The site on this target, a protein kinase from Armatimonadota, poses a mixed chemical problem. Aliphatic and aromatic side chains lie among carboxylates, arginines and glycines, across loops and a helical stretch, so a binder must cover nonpolar surface without stranding charges away from water. The binder is an antibody Fv, with its heavy chain (HC) and light chain (LC) each numbered sequentially, not by an antibody scheme. All structures and binding effects here are computed, not measured, and may be mistaken.

Target sequence: MTSEDKAVEAEVLAITRKMLHAMYTADPEAHRAHSTEDMSAFEWYIAPYRVDGLDFHLDLIRGGGNGSPSRLDMLTPRVQVHGDTAIVCYTLLKTTLSATGPAEFSRINETRVFVKQDGVWKMAHLHKSPAA

Starting Fv: VH: DVQLQESGPSLVKPSQTLSLTCSVTGDSVKFGFWSWIRKFPGNRLEYMGYVIGKGYPRYNPSLKSRISITRDTSKNQYYLDLNSVTTEDTATYYCANLLSYYWGQGTLVTVSA VL: DIVLTQSPATLSVTPGNSVSLSCRASQSVGRSLHWYQQKSHESPRLLIKYASTLESGIPSRFRGRGRGTRFRLSINSVETEDFGMYFCQQNRGGIITFGGGTKLEIK

Structure prediction before any mutation:
């Protein structure tokens, strides 16, 4: 991996962490800034099929996304850099604390595909599936 | 096989609320994008809005103050309420799944005194 | 809002001849443009999705082309069942919008 590839890896991981935080806080700004207008997503808890279009994705974030976890941890992150494309994969660990019961955990396998547009890395595709 | 069927009044008086029901079979309104579309006289089509499976709505801004789209997962139905109608709301109303492309047959609603 | 302008408003054709319908977007919609057919007293039927992908069960005489702001629907060797209204629709940005339609009628 070149030093340029390591810089890209750091950048797309930083964007991904902003996106995860924004989804958590129901704030679409990081997604608007770092997604292509024609982005697509598979998110099983929304629909059993692909959803296309940034505006639909932003609406999902405004509506609270996939809950309000107490903590997000990106497990086993890997970035594959191929020119102007970067593939980010990880298992997301969601921890939800409860005042009255045990903490709840869920794991989601996530893939984000980034493309470079006009010097800016933007997510073009998101795939989520349950990790078990 | 998925079917959508509109039901509701065919005649509504001005200033009243237009209320329609879409009954869905072969799929669950718990998931996906469930929309209302209308066709005016003269064949102009307009997306009115949709409700996303968890009950989150998105509305056409031109209707935002007057429209409500909701669902009842126990009946597997979703609904349109359009407040303060005028004769300009006369149209054929369709329910449709936004991304699977299944449409109902449509129901003509006339707004007149 | 992204305005979709369809032309011509009416297209008269003798069965067996080929036609091409135009849809122009006020802003780029990439490839997120879809074509519907609507016959009298029927619901719209999807023909083409994502500019060029033929929907299952639609005859291969239908063909879509374009990206960005300029799109065309072609029908090779028009058949009598093809007469009716044709609409383009975008779902790339803002609220979903439809074009004003093209009426395909027998000459």
């Amino acid at each position: 991996m070149t030093s340029e590839d390591k810089a890209v890896e750091a950048e797309v991981l930083a964007i991904t962490r902003k996106m995860l935080h924004a989804m958590y806080t129901a704030d679409p700004e990081a997604h608007r800034a770092h997604s292509t207008e024609d982005m697509s997503a598979f998110e099983w808890y929304i629909a059993p099929y692909r959803v296309d279009g940034l505006d639909f994705h932003l609406d999902l974030i405004r509506g609270g996304g996939n809950g309000s976890p107490s903590r997000l941890d990106m497990l086993t992150p890997r970035v594959q850099v191929h020119g102007d494309t970067a593939i980010v994969c990880y298992t997301l660990l969601k921890t939800t604390l409860s005042a009255t019961g045990p903490a709840e955990f869920s794991r989601i396998n996530e893939t984000r595909v980034f493309v470079k547009q006009d010097g800016v890395w933007k997510m073009a595709h998101l795939h989520k599936s349950p990790a078990a | 096989d998925v079917q959508l069927q509109e039901s509701g009044p065919s005649l509504v008086k001005p200033s009243q609320t237009l209320s329609l029901t879409c009954s869905v079979t072969g799929d669950s309104v718990k998931f996906g994008f469930w929309s209302w579309i209308r066709k005016f006289p003269g064949n102009r089509l307009e997306y009115m809005g949709y409700v996303i499976g968890k009950g989150y709505p998105r509305y056409n801004p031109s209707l935002k103050s007057r429209i409500s789209i909701t669902r009842d997962t126990s009946k597997n139905q979703y609904y349109l309420d359009l407040n303060s109608v005028t004769t300009e709301d006369t149209a054929t109303y369709y329910c449709a799944n936004l991304l699977s492309y299944y449409w109902g047959q449509g129901t003509l609603v006339t707004v007149s005194a | 809002d992204i305005v979709l302008t369809q032309s011509p408003a009416t297209l008269s054709v003798t069965p067996g001849n080929s036609v091409s319908l135009s849809c122009r977007a006020s802003q780029s919609v990439g490839r997120s443009l879809h074509w519907y057919q609507q016959k009298s007293h029927e619901s719209p039927r999807l023909l083409i999705k994502y500019a060029s992908t033929l929907e299952s069960g639609i005859p291969s005489r239908f063909r879509g082309r374009g990206r960005g702001t300029r799109f065309r629907l072609s029908i090779n060797s028009v058949e009598t069942e093809d007469f009716g209204m044709y609409f383009c629709q975008q779902n790339r940005g803002g609220i979903i919008t439809f074009g004003g339609g093209t009426k395909l009628e027998i000459k």

Each mutant is made from, and compared with, the best design so far, called the baseline. The first baseline is the starting Fv, which has no reliably modelled position on the target.

With HC Y50M + LC N91D, the predicted interface is less stable than the baseline's. The mutations replace an aromatic ring in CDR-H2 with a flexible thioether and add a negative charge to CDR-L3. That charge might suit an acid-rich site poorly, but neither design docks convincingly, so contacts cannot explain the result.

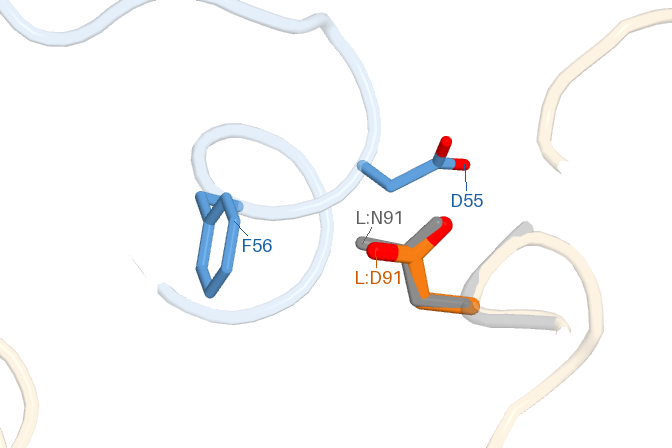
LC N91D near target D55 and F56, with the earlier binder overlaid on the new pose and, as in all close-ups, the old side chain gray, the new one orange and target residues blue. These views use one predicted model apiece and draw its polar contacts as dashes; some don't hold up in repeat predictions, and the text doesn't count them.

With HC Y56E + LC Y50R in place, the binder is predicted to underperform the baseline. Tyrosines in CDR-H2 and CDR-L2 both give way to charged side chains, which cost more to bury. The pose remains uncertain and the cause unresolved, and the starting Fv is kept.

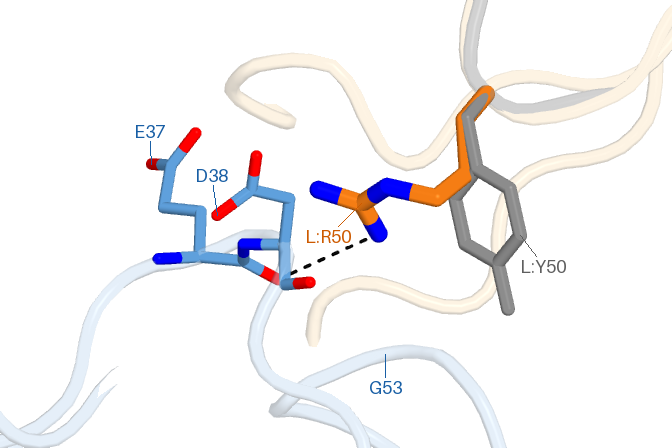
LC Y50R near target E37, D38 and G53, with the earlier binder overlaid on the new pose.

The predicted affinity of HC F31L + HC Y56F comes out ahead of the baseline's. A credible pose now emerges, in which HC L31 of CDR-H1 rests against target I46, A47 and P48, while HC F56 grazes target G63. Leucine may fit this nonpolar loop better than a rigid ring, although the loss of the hydroxyl at HC 56 could also contribute. Both mutations are carried forward.

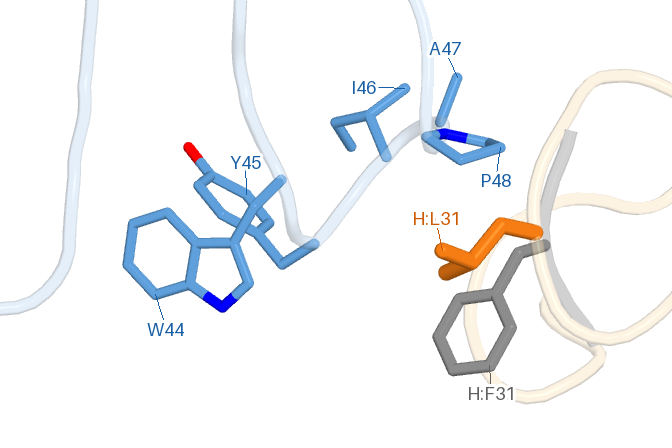
HC F31L beside target I46, A47 and P48.

The modelled interface after HC L31A + LC H34K is less stable, and the pose becomes unreliable. Alanine is probably too short to reproduce the packing of HC L31 on target I46, A47 and P48. However, lysine also brings a charge to CDR-L1, where LC H34 has no persistent target contact, and either change could be responsible.

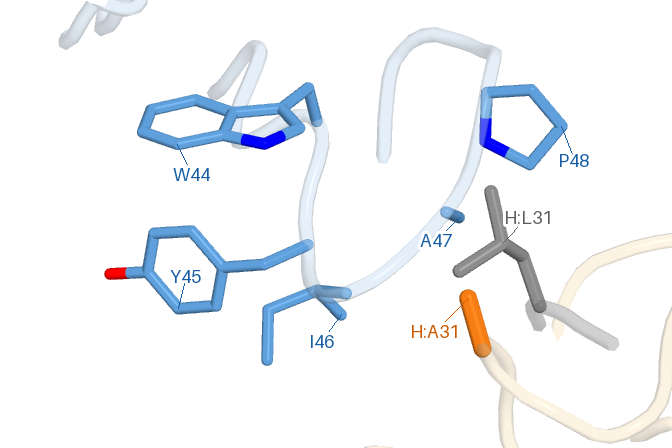
HC L31A beside target I46, A47 and P48.

Carrying HC F33Q + LC R31N, the binder is expected to fall short of the baseline. HC F33 lies against target I46, V51 and F56, a hydrophobic cluster poorly suited to a glutamine amide. LC R31 hydrogen-bonds to target E37 through its backbone, which asparagine could in principle also do. The lost ring is thus the likelier cause, but the mutant has no dependable pose to confirm this.

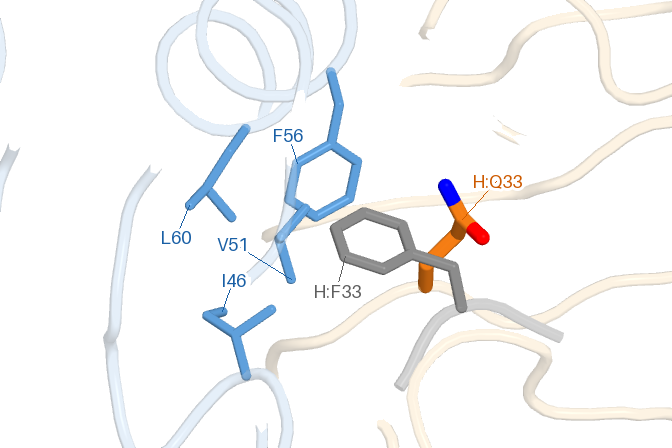
HC F33Q facing target I46, V51, F56 and L60.

For HC F56L + LC R92N, computed affinity comes out about even, and the baseline is retained. Leucine at HC 56 brushes target G63 much as phenylalanine does. In CDR-L3, asparagine gives up the salt bridge from LC R92 to target E37 and only skims target E37 and D55, but it also removes a positive charge from beside target R32. The lost attraction and the relieved repulsion may roughly cancel.

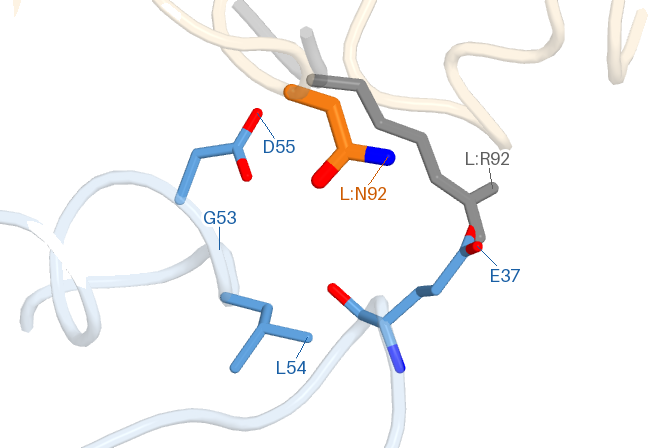
LC R92N near target E37 and D55, with the earlier binder overlaid on the new pose.

HC G32M + HC R58W gives a predicted interface that is far less stable. In the baseline, HC G32 forms a backbone-to-backbone hydrogen bond with target I46, and HC R58 bonds to the backbone of target D59. Methionine may crowd the first close approach, and tryptophan may be unable to replace arginine in the second. No trustworthy pose remains.

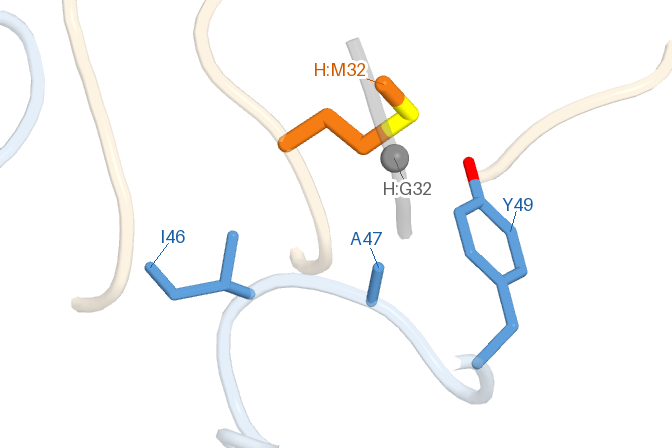
HC G32M near target I46, A47 and Y49.

With HC G32V + LC H34K, the binder is predicted to trail the baseline, and its placement is again uncertain. Valine, like methionine, adds bulk where HC G32 meets the backbone of target I46, consistent with a shortage of room. Yet LC H34K has now appeared in two unfavorable pairs, so the glycine's role is not isolated.

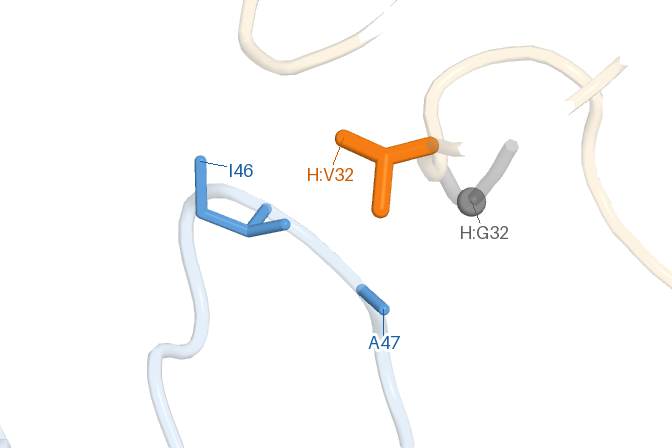
HC G32V near target I46 and A47, with the mutant overlaid on the baseline pose.

The expected affinity of HC Y50F + LC Y50K comes out far behind, with no well-defined pose. In the baseline, HC Y50 lightly touches target D59 and LC Y50 lies against target G53. Phenylalanine removes a potential hydrogen-bond donor near the aspartate, and lysine removes a flat ring from a surface that glycine leaves open. The earlier methionine and arginine at these positions also fare worse, suggesting that tyrosine suits both, though neither is tested alone.

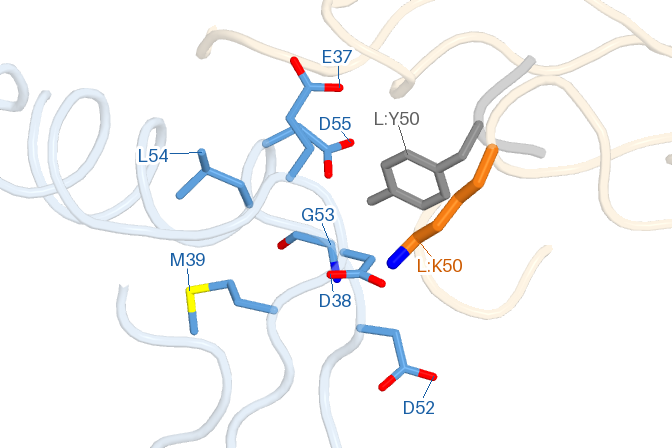
LC Y50K near target D38, D52 and G53, with the mutant overlaid on the baseline pose.

After HC R58Y + LC R92Q, the computed interface is much less stable and cannot be placed with confidence. The mutations remove the arginine that bonds to the backbone of target D59 and the one that pairs with target E37. Since an amide at LC 92 is tolerated in an earlier pair, while both aromatic replacements of HC R58 accompany large losses, HC R58Y is the stronger suspect.

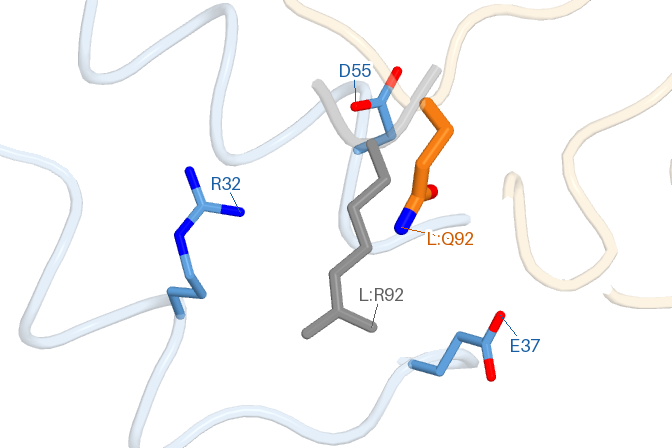
LC R92Q near target R32, E37 and D55.

With LC G30Y + LC N91S in place, the binder is predicted to outbind the baseline. Where LC G30 only grazes target E37, the tyrosine extends from CDR-L1 across target E37 and D38. LC 91 trades slight contact with target D55 for slight contact with target D52 and F56. Elsewhere, LC Y50 gains a hydrogen bond to target D52 and LC I96 packs against target F56, while HC L31 leaves target P48. The added ring surface and the smaller serine may both help, and the pair enters the baseline.

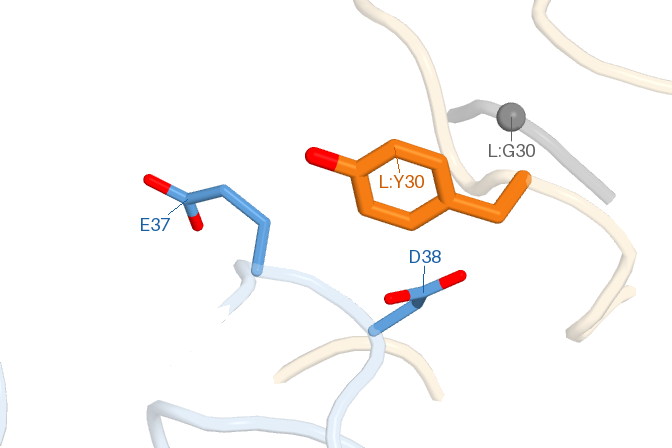
LC G30Y beside target E37 and D38, with the earlier binder overlaid on the new pose.

The predicted affinity of HC Y101F comes out far ahead. In CDR-H3, HC Y101 has no lasting target contact, whereas phenylalanine packs against target Y49 and the pose shifts. HC Y50 now presses on target D59, and HC K54 forms a backbone-to-backbone bond with target G63 and a hydrogen bond to target S68. The bonds from HC G32 to target I46 and from HC N97 to target Y49 are lost, as is the packing of HC L99 on target Y49. Removing the hydroxyl plausibly lets the ring settle without burying a polar group. This single mutation is carried forward.

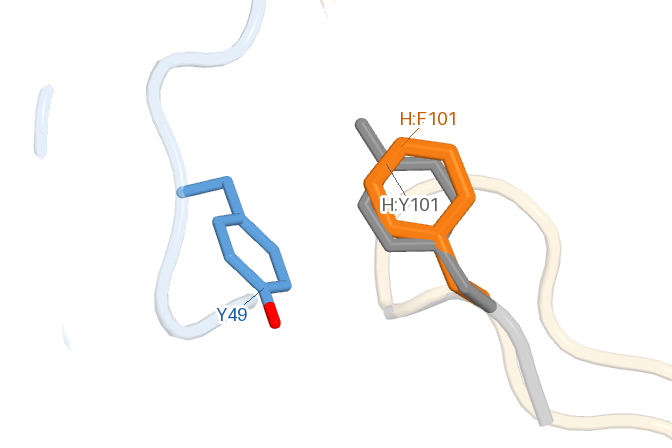
HC Y101F beside target Y49, with the earlier binder overlaid on the new pose.

HC F101I leaves the modelled interface far less stable. Isoleucine does not hold the contact with target Y49, and the pose shifts again, losing the new interactions of HC Y50 and HC K54. HC G32 regains its bond to target I46, HC F33 meets target V51 and HC F56 meets target G63, evidently without compensating. Taken with the tyrosine result, this suggests that the position needs a flat ring with a nonpolar tip, not merely a hydrophobic side chain.

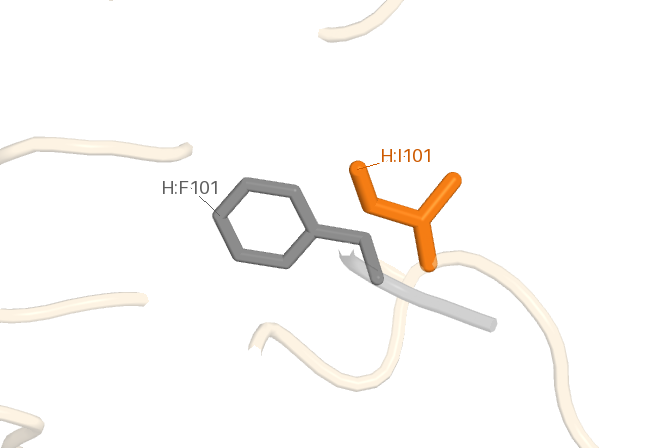
HC F101I, with the earlier binder overlaid on the new pose.

Bearing LC R92F + LC I96F, the binder is expected to outperform the baseline. LC R92, which by this stage bonds to the backbone of target E37 and rests on target G53, gives way to a ring spanning target D38, D52 and G53. LC F96 keeps the isoleucine's contact with target F56, now ring against ring. HC F56 gains packing on target G63, while HC L99 loses it on target F56. Broader packing probably outweighs the lost hydrogen bond, though the two contributions cannot be separated. Both mutations are kept.

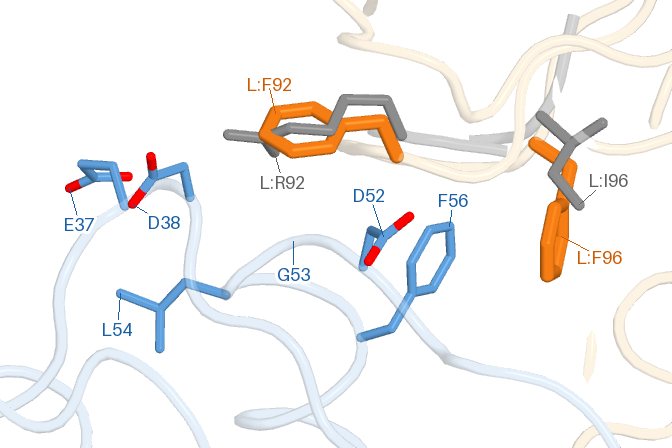
LC R92F + LC I96F near target D38, D52, G53 and F56.

For HC L31Y + LC F96T, predicted affinity comes out far behind. HC L31 contacts target Y45 and N66, whereas tyrosine contacts target Y45 and I46. Threonine at LC 96 no longer maintains contact with target F56. HC G32, F33 and N97 pick up contacts with target I46, V51 and Y49, respectively, but HC F33 leaves target I46, HC Y50 stops packing on target D59, and HC K54 loses its bond to target G63. Uncovering target F56 and returning a bulky ring to HC 31 may both be costly, and the baseline stands.

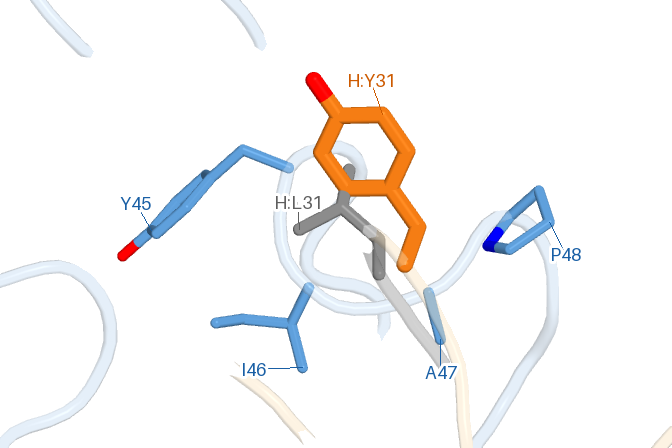
HC L31Y near target Y45 and I46, with the earlier binder overlaid on the new pose.

The best design overall carries HC F31L + Y56F + Y101F and LC G30Y + N91S + R92F + I96F. Its interface is modelled with confidence, and it is predicted to bind far better than the starting Fv.

Final Fv: VH: DVQLQESGPSLVKPSQTLSLTCSVTGDSVKLGFWSWIRKFPGNRLEYMGYVIGKGFPRYNPSLKSRISITRDTSKNQYYLDLNSVTTEDTATYYCANLLSFYWGQGTLVTVSA VL: DIVLTQSPATLSVTPGNSVSLSCRASQSVYRSLHWYQQKSHESPRLLIKYASTLESGIPSRFRGRGRGTRFRLSINSVETEDFGMYFCQQSFGGIFTFGGGTKLEIK

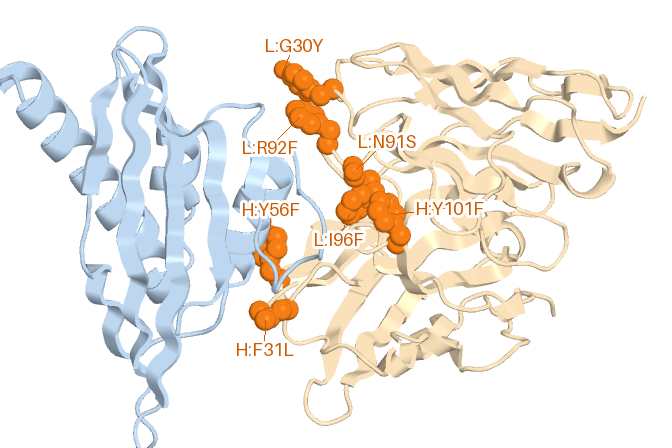
The final complex, with the target pale blue, the binder pale orange and side chains that differ from the start shown as orange spheres.

The predictions favor a binder that lays rings on this site and keeps a few well-placed polar contacts. The clearest preference, and the only one isolated by single mutations, is phenylalanine at HC 101 against target Y49, where tyrosine and isoleucine both do far worse. Paired mutations support HC F33 on target I46, F56 and L60, LC F96 on target F56, and leucine at HC 31 near target Y45 and N66. Rings at LC 30 and LC 92 cover the acidic patch around target D38, where a positive charge at LC 92 appears unnecessary.

The favored polar groups include HC R58, which forms a salt bridge with target D59 despite the nearby target R62, and HC Y50, which hydrogen-bonds to the same aspartate. HC K54 anchors at target G63 and S68, and LC Y50 packs on target Y49 while bonding to the backbone of target R50. On the less certain evidence of pairs, the predictions disfavor bulk at HC 32, lysine at LC 34, aromatic replacements for HC R58, loss of either tyrosine at position 50, and small or polar side chains facing the target's hydrophobic cluster.